The target is a Single Cache domain-containing protein from Betaproteobacteria.

Target sequence: MNRFISFFTATFLAFASLTSFAQDAPRATTADAEAMVKKAIAHYKKNGKEKAIADFNKNPGPFVDRDLYVTVYTPDAMALAHINPKMVGKNMMELRDGDGKYHIKERMEAAQKAEKGWQDFTFFNPVSKKIEPKRMYWEKHDGLIFACGAYKA

Starting binder sequence: EEEEDEEEFNDEDDEKFIKSLQSALKVLKKLKKNGDDDDAFDLYIIVQKKISEFMKHANPKTKKIIKKLFAKMMKVAFD

Here is the predicted structure of the unmutated complex.
């Protein structure tokens, strides 16, 4: 009788410890998004355009982390890298965000005046499957616009 | 009398637009299911433009419904 009670108590404590380890990782931050762009540009410099773009388009892959992903656009908004492979090769200039803003056109215009910056807009989150606010870091390199955003659920 | 009908008429125009968006969503889903991704993207862009134009004069109830439909369309287009 007492041996069953002791075993049950020990098992209960071990199970409680395991549940406290839960997989509630914090959501990616804007600092993580900036770091992802820096990583992508460094990878591009090391491996060349064709290899780097192919790697950015891998999902799963080294440039997808939770709901962070890298996009790469030409100055006229042709998508070279995107989380959705069916968007690659499409001109995104006329795309509007969840609030009706031309967020890609705005980024391309900002990129004519600066080498890097931040942008806020709303878009589909491929992990949550919801339209969420997003703060995006973008940076120019080799005539291309690299970007990654953190979702603010 | 006719001025009161104008407000009800605008609500009826809003209902017709909502029904057209519901139909466009069905077409968008079918295009995506069939792998017609270029046509799906083109439809999505056209519908975005129509929504933007209509939202200028839609009543607040209609705006909420349109925003929900647009979110569903964006999910279909980009999922």
């Amino acid at each position: 009788m007492n041996r069953f009670i002791s075993f049950f108590t020990a098992t209960f404590l071990a199970f409680a410890s395991l549940t406290s380890f839960a997989q509630d990782a914090p959501r990616a931050t804007t600092a993580d998004a900036e770091a992802m762009v820096k990583k992508a540009i460094a990878h591009y410099k090391k491996n060349g355009k064709e290899k780097a773009i192919a790697d950015f388009n891998k999902n799963p892959g080294p440039f997808v982390d939770r709901d962070l992903y890298v996009t790469v656009y030409t100055p006229d908004a042709m998508a070279l890298a995107h989380i959705n492979p069916k968007m690659v090769g499409k001109n995104m200039m006329e795309l509007r965000d969840g609030d009706g803003k031309y967020h890609i056109k705005e980024r391309m215009e900002a990129a004519q005046k600066a080498e890097k910056g931040w942008q806020d807009f709303t878009f589909f989150n491929p992990v949550s499957k919801k339209i969420e606010p997003k703060r995006m870091y973008w940076e120019k390199h080799d005539g291309l616009i690299f970007a990654c955003g953190a979702y603010k659920a | 009398e006719e001025e009161e009908d104008e407000e009800e008429f605008n609500d009826e125009d809003d209902e017709k637009f909502i029904k057209s968006l519901q139909s466009a969503l069905k077409v968008l889903k079918k295009l995506k299911k069939n792998g017609d991704d270029d046509d799906a993207f083109d439809l999505y862009i056209i519908v975005q433009k129509k929504i933007s134009e209509f939202m200028k004069h839609a009543n607040p109830k209609t705006k909420k419904i349109i925003k929900k439909l647009f979110a569903k369309m964006m999910k279909v287009a980009f999922d």

Every structure and every effect on binding described here is a computed prediction, and none has been measured.

Q: Does I66L sacrifice predicted binding strength?

A: No, predicted strength improves, and this variant becomes the incumbent. Position 66, in the binder's third helix, makes no lasting contact with the target as either isoleucine or leucine. Elsewhere, binder Ser52 now rests against target Arg96, and binder Phe70 against target Asp97. Leucine suits a helix better than the beta-branched isoleucine does, so the benefit may come indirectly, through how the helices sit.

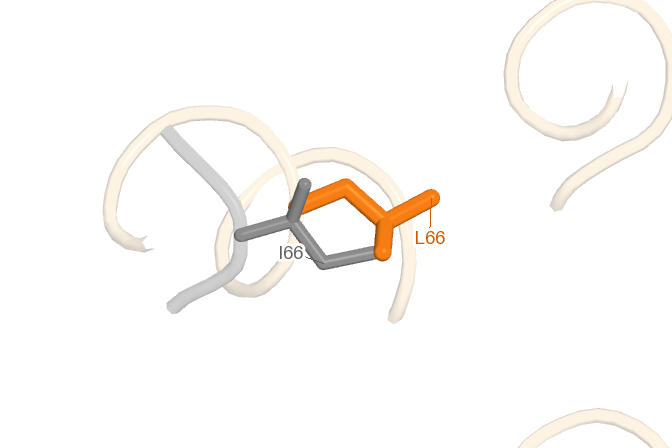
I66L has no target residue near enough to draw; in the close-ups, the old side chain is gray, the new one orange and target residues blue. In every panel, a dashed line is a polar contact in that particular model; only those that persist from model to model count as bonds in the text.

Q: Would the D79Q variant be expected to bind better or worse than the incumbent?

A: Worse. Asp79, the binder's last residue, lies against target Phe124 and Lys129 and forms a salt bridge with that lysine. Neutral glutamine cannot make the bridge and only grazes target Asn84 and Phe124. The negative charge probably helps to anchor this end of the binder.

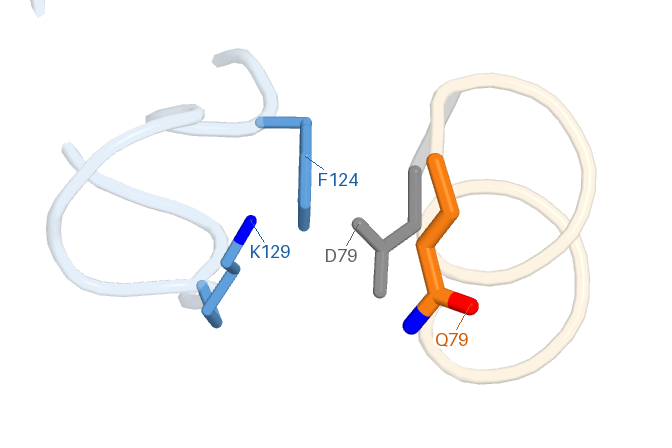
D79Q beside target Phe124 and Lys129.

Q: Is the variant with Y44F and D79S a stronger predicted binder than the incumbent?

A: No, much weaker, and it cannot be placed reliably on the target. In the incumbent, Tyr44 of the binder's second helix leans on target Leu95; phenylalanine keeps its ring but drops the hydroxyl. Serine at binder position 79 removes the charge that pairs with target Lys129. That loss is a plausible contributor, but the two mutations cannot be separated here.

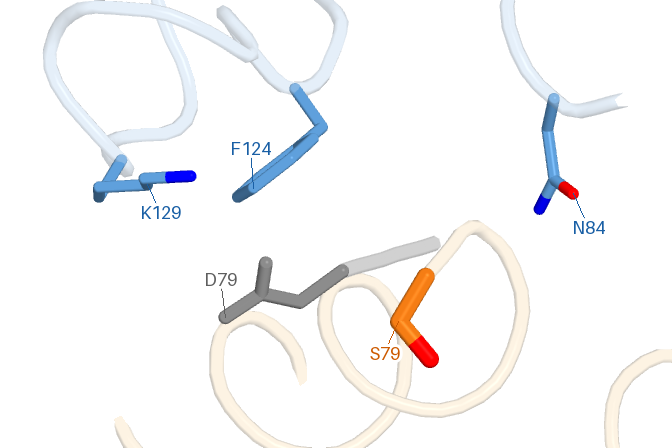
D79S with target Asn84, Phe124 and Lys129.

Q: Are S52D and F78Y together positive, negative or null for predicted affinity?

A: Strongly negative, most likely, with no dependable binding arrangement. Binder Ser52 hydrogen-bonds to target Arg96. Binder Phe78 nestles among target Met87, Leu95, Phe123 and Phe124, while its backbone hydrogen-bonds to target Asn84. A tyrosine hydroxyl may be hard to accommodate in such an oily pocket. Aspartate might seem a good partner for Arg96, but the same target loop also carries Asp97 and Asp99. Either mutation could be responsible.

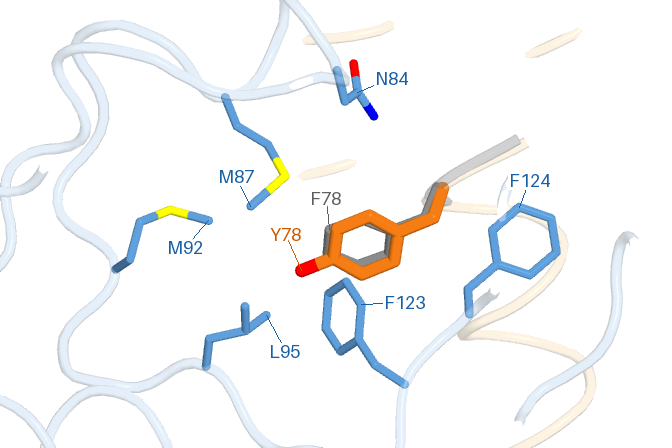
F78Y among target Asn84, Met87, Met92, Leu95, Phe123 and Phe124.

Q: Do Y44D and S52I improve the modelled fit at the interface?

A: No, predicted binding worsens sharply, and the binder's position becomes uncertain. Aspartate puts a charge where binder Tyr44 meets the hydrophobic Leu95 of the target. Isoleucine cannot make the side-chain hydrogen bond that binder Ser52 forms with target Arg96. Both changes could cost something, though this pairing cannot show how much belongs to each.

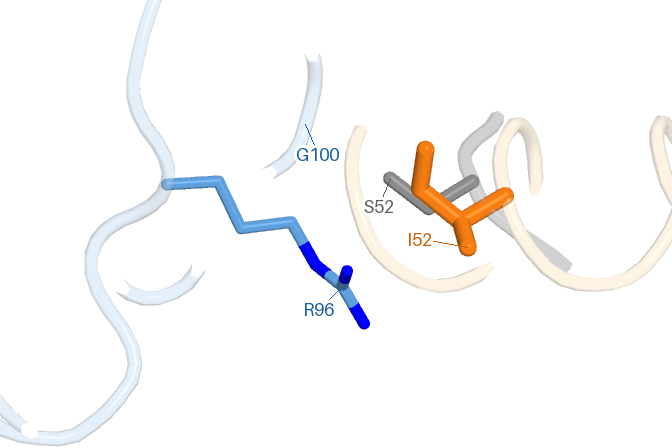
S52I near target Arg96 and Gly100.

Q: Is M74L expected to sacrifice binding strength?

A: Yes, predicted strength is sacrificed. Met74, in the binder's third helix, reaches target Asp97, Phe123, Phe124 and Ile131, whereas the shorter, branched leucine keeps only Phe123 and Ile131. Binder Gln48 gains a hydrogen bond to the backbone of target Glu94, but binder Asp79 no longer nestles against target Lys129. In this setting, the lost packing seems to outweigh the gain.

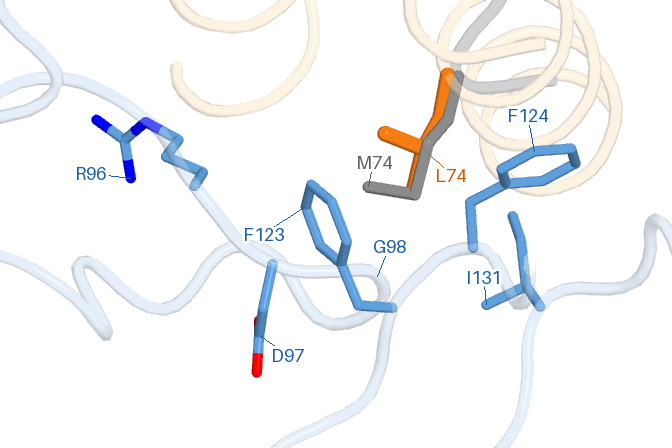
M74L with target Asp97, Phe123, Phe124 and Ile131.

Q: Would the variant with F41R and D79S be predicted to bind better or worse than the incumbent?

A: Far worse, and no trustworthy complex emerges. Phe41, in the binder's second helix, covers target Met87, Lys90 and Met92. Arginine would bring a positive charge onto the methionines and next to the lysine, which looks like a poor match. However, D79S again removes the partner of target Lys129, so the drop cannot be assigned to F41R alone.

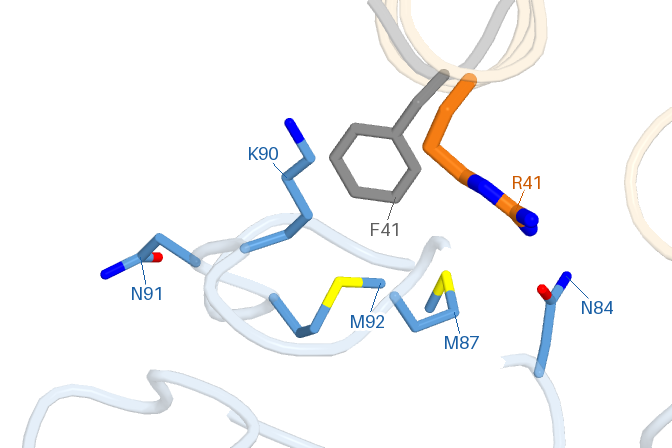
F41R near target Met87, Lys90 and Met92.

Q: Does pairing S52D with F78I give a stronger predicted binder than the incumbent?

A: No, a much weaker one, again without a reliable placement. Isoleucine keeps binder position 78 hydrophobic, but it lacks the broad ring that spans target Met87, Leu95, Phe123 and Phe124. Aspartate again replaces the binder serine that bonds to target Arg96. Since both variants at position 78 carry S52D, we cannot tell whether the pocket demands phenylalanine, the aspartate does the damage, or both.

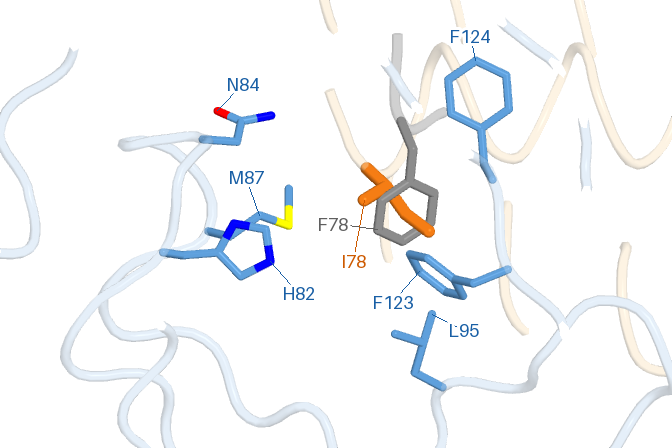
F78I among target His82, Asn84, Met87, Leu95, Phe123 and Phe124.

Q: How should we rate D37G with K49R for predicted affinity: positive, negative or null?

A: Strongly negative, most likely. Binder Asp37 lies against target Lys86 and forms a salt bridge with it, while glycine hardly reaches that lysine and may also loosen the helix. Binder position 49 stays marginal, trading a brush with target Arg96 for one with Glu94.

The rest of the second helix shifts its contacts. Binder Asp42 takes over the bridge to target Lys90 from Asp38, binder Phe41 reaches target Lys86, and binder Gln48 bonds to the backbone of target Glu94. Meanwhile, binder Tyr44 and Ile45 lose target Leu95 and Glu94, respectively. D37G is the likelier cause, although it is not tested alone.

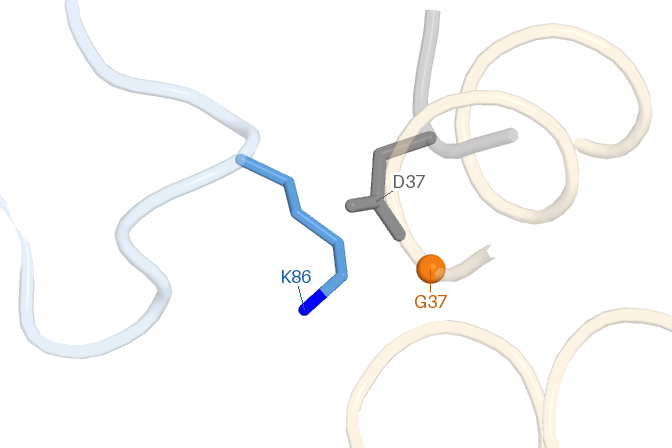
D37G beside target Lys86.

Q: Does F70N improve the predicted complementarity with the target?

A: No, predicted binding worsens. The ring of Phe70, in the binder's third helix, lies over target Asp97 and Gly98, and the smaller asparagine only skims them. Glycine leaves the loop's backbone exposed, which probably gives a flat ring a good surface to rest on. A polar stretch of target need not call for a polar partner.

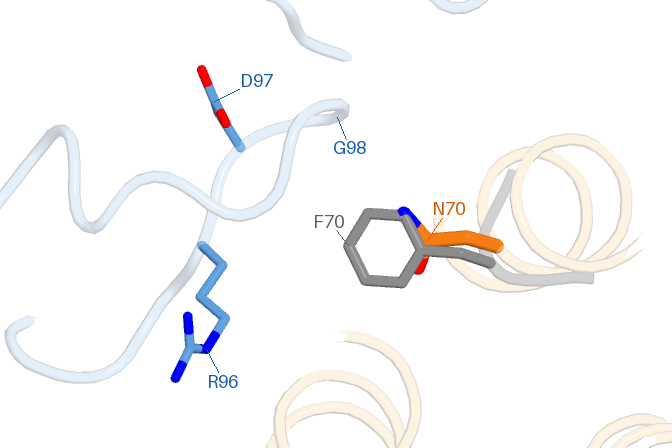
F70N over target Arg96, Asp97 and Gly98.

Q: Do Q48F and K75I sacrifice predicted binding strength?

A: Yes, a great deal of it. Binder Gln48 touches target Leu95 and Arg96 and hydrogen-bonds to the backbone of Arg96. Phenylalanine keeps the packing and extends it to target Glu94, but cannot form that bond. At binder position 75, isoleucine touches target Phe124 and Ile131 just as lysine does.

Farther off, binder Asp38 leaves target Lys90 to binder Asp42 and replaces Asp37 in the bridge to target Lys86, while binder Ile45 loses target Glu94. The missing backbone bond is a reasonable suspect, but K75I may contribute too.

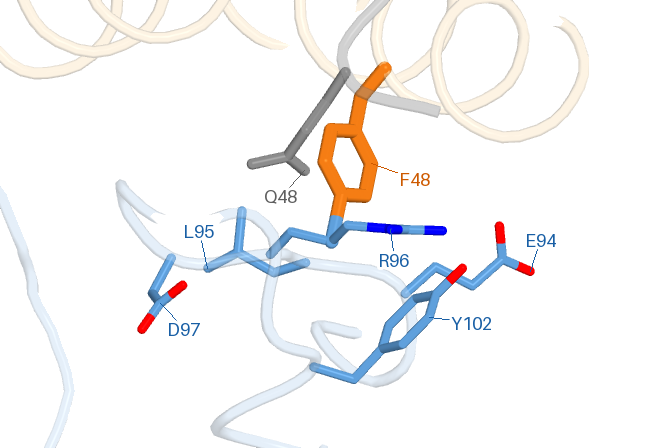
Q48F with target Glu94, Leu95, Arg96, Asp97 and Tyr102.

Q: Would the variant with S52F and A71G be expected to bind better or worse than the incumbent?

A: Better, and it becomes the new incumbent, with I66L retained. Binder Phe52 gives up serine's hydrogen bond to target Arg96 but spreads across Arg96, Asp99 and Gly100. Binder position 71 only brushes target Ile131, before and after. Binder Gln48 adds a bond to the backbone of target Glu94, and binder Lys67 bridges to target Asp99, though binder Phe70 loses target Asp97.

The ring's wider coverage is an appealing explanation, but A71G may share the credit. Evidently the serine's hydrogen bond is dispensable, so its loss need not explain the S52D and S52I results.

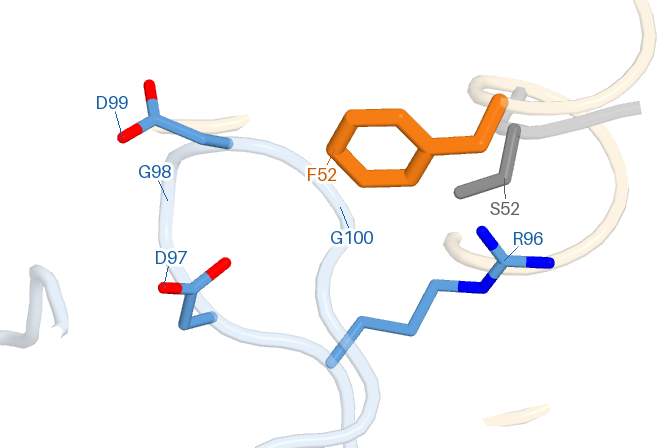
S52F along the target loop from Arg96 to Gly100.

Q: Is the variant with I45M and M74L a stronger predicted binder than the incumbent?

A: Yes, stronger, and both mutations are carried forward. In the binder's second helix, Ile45 touches target Leu95, while the longer methionine also reaches Glu94. Binder Leu74 again keeps target Phe123 and Ile131 and gives up Asp97 and Phe124. Binder Phe70 regains target Asp97, but binder Tyr44 loses target Leu95, the bridge from binder Lys67 to target Asp99 disappears, and binder Asp79 loses its packing against target Lys129.

Since M74L alone is unfavorable in the earlier design, I45M may supply the gain. Yet positions 52 and 71 have also changed since then, and the contacts do not settle the matter.

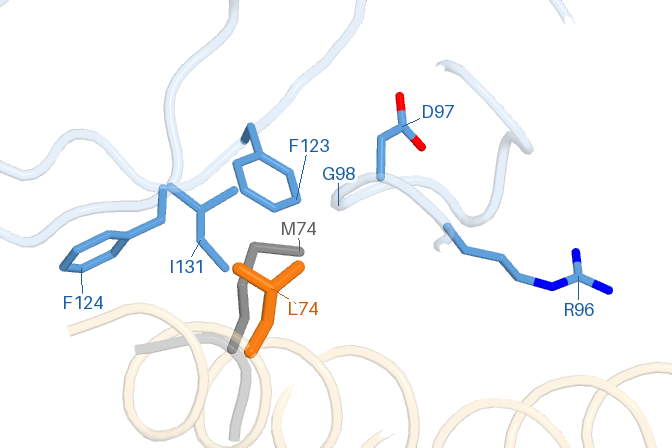
M74L near target Asp97, Phe123, Phe124 and Ile131.

Q: Is Q48W positive, negative or null for predicted affinity?

A: Strongly negative, most likely, and the binder no longer finds a convincing position. In the incumbent, binder Gln48 hydrogen-bonds to the backbones of target Glu94 and Arg96 while lying against Leu95 and Arg96. Tryptophan is much bulkier and cannot reproduce the amide's pairing. Together with the Q48F variant, this lone mutation suggests that the site needs a slender, hydrogen-bonding side chain.

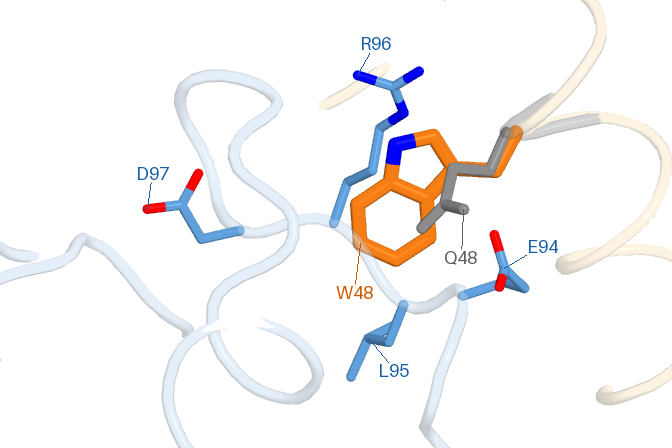
Q48W, laid onto the earlier design's pose, with target Glu94, Leu95, Arg96 and Asp97.

Q: Do F70N and D79Q together improve the modelled fit to the target?

A: No, predicted binding worsens, as it does with each alone in the earlier design. Binder Asn70 makes only glancing contact with target Asp97 and Gly98. Binder Gln79 stays against target Phe124 and bonds through its backbone to target Asn84, but loses the bridge to Lys129. Binder Lys67 regains target Asp99, while binder Gln48 loses its bond to target Glu94 and its contact with Leu95. The new polar contacts apparently do not make up for the losses.

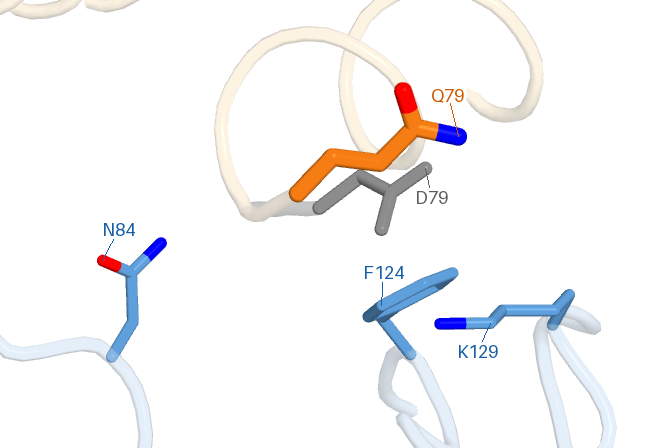
D79Q with target Asn84, Phe124 and Lys129.

Q: Is K75R predicted to sacrifice binding strength?

A: No, predicted strength is about the same, and the incumbent stays. Arginine at binder position 75 lies against target Phe124 and Ile131 just as lysine does. Both offer a long hydrocarbon stem with a positive tip, which probably makes them interchangeable here.

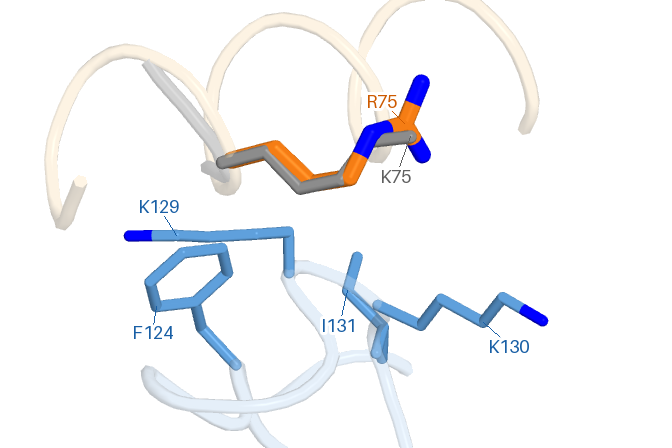
K75R near target Phe124, Lys129, Lys130 and Ile131.

The best design overall carries I45M, S52F, I66L, A71G and M74L. It is predicted to bind far better than the starting design, and its interface is modelled with confidence.

Final binder sequence: EEEEDEEEFNDEDDEKFIKSLQSALKVLKKLKKNGDDDDAFDLYMIVQKKIFEFMKHANPKTKKILKKLFGKMLKVAFD

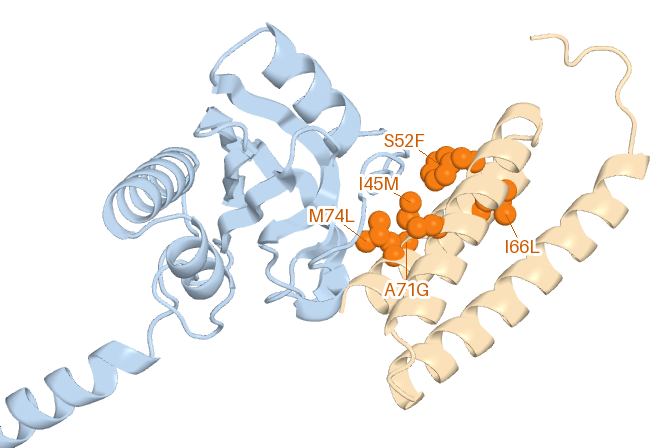
The whole final complex, with the target pale blue, the binder pale orange and the side chains that differ from the start as orange spheres.

For this target, the predictions favor a hydrophobic center with polar anchors. Binder Phe41 covers target Met87, Lys90 and Met92, and binder Phe78 fills the pocket of target His82, Met87, Leu95, Phe123 and Phe124, though neither is mutated alone. Methionine at binder position 45, leucine at 74 and lysine or arginine at 75 complete the packing, with the leucine favored only in combination.

Along the target's loop from Glu94 to Gly100, the predictions favor glutamine at binder position 48 to bond with the backbone, and phenylalanine at 70 and probably at 52 to lie across the surface. Acidic residues at binder positions 37, 38 and 79 meet target Lys86, Lys90 and Lys129, with the clearest evidence at 79. Away from the interface, leucine is preferred to isoleucine at 66.

The changes to avoid are a bulky aromatic at binder position 48, a small polar residue at 70 and loss of the charge at 79. Glycine at 37, arginine at 41, aspartate or isoleucine at 52 and replacements at 44 or 78 also call for caution, although their poor predictions all come from paired mutations.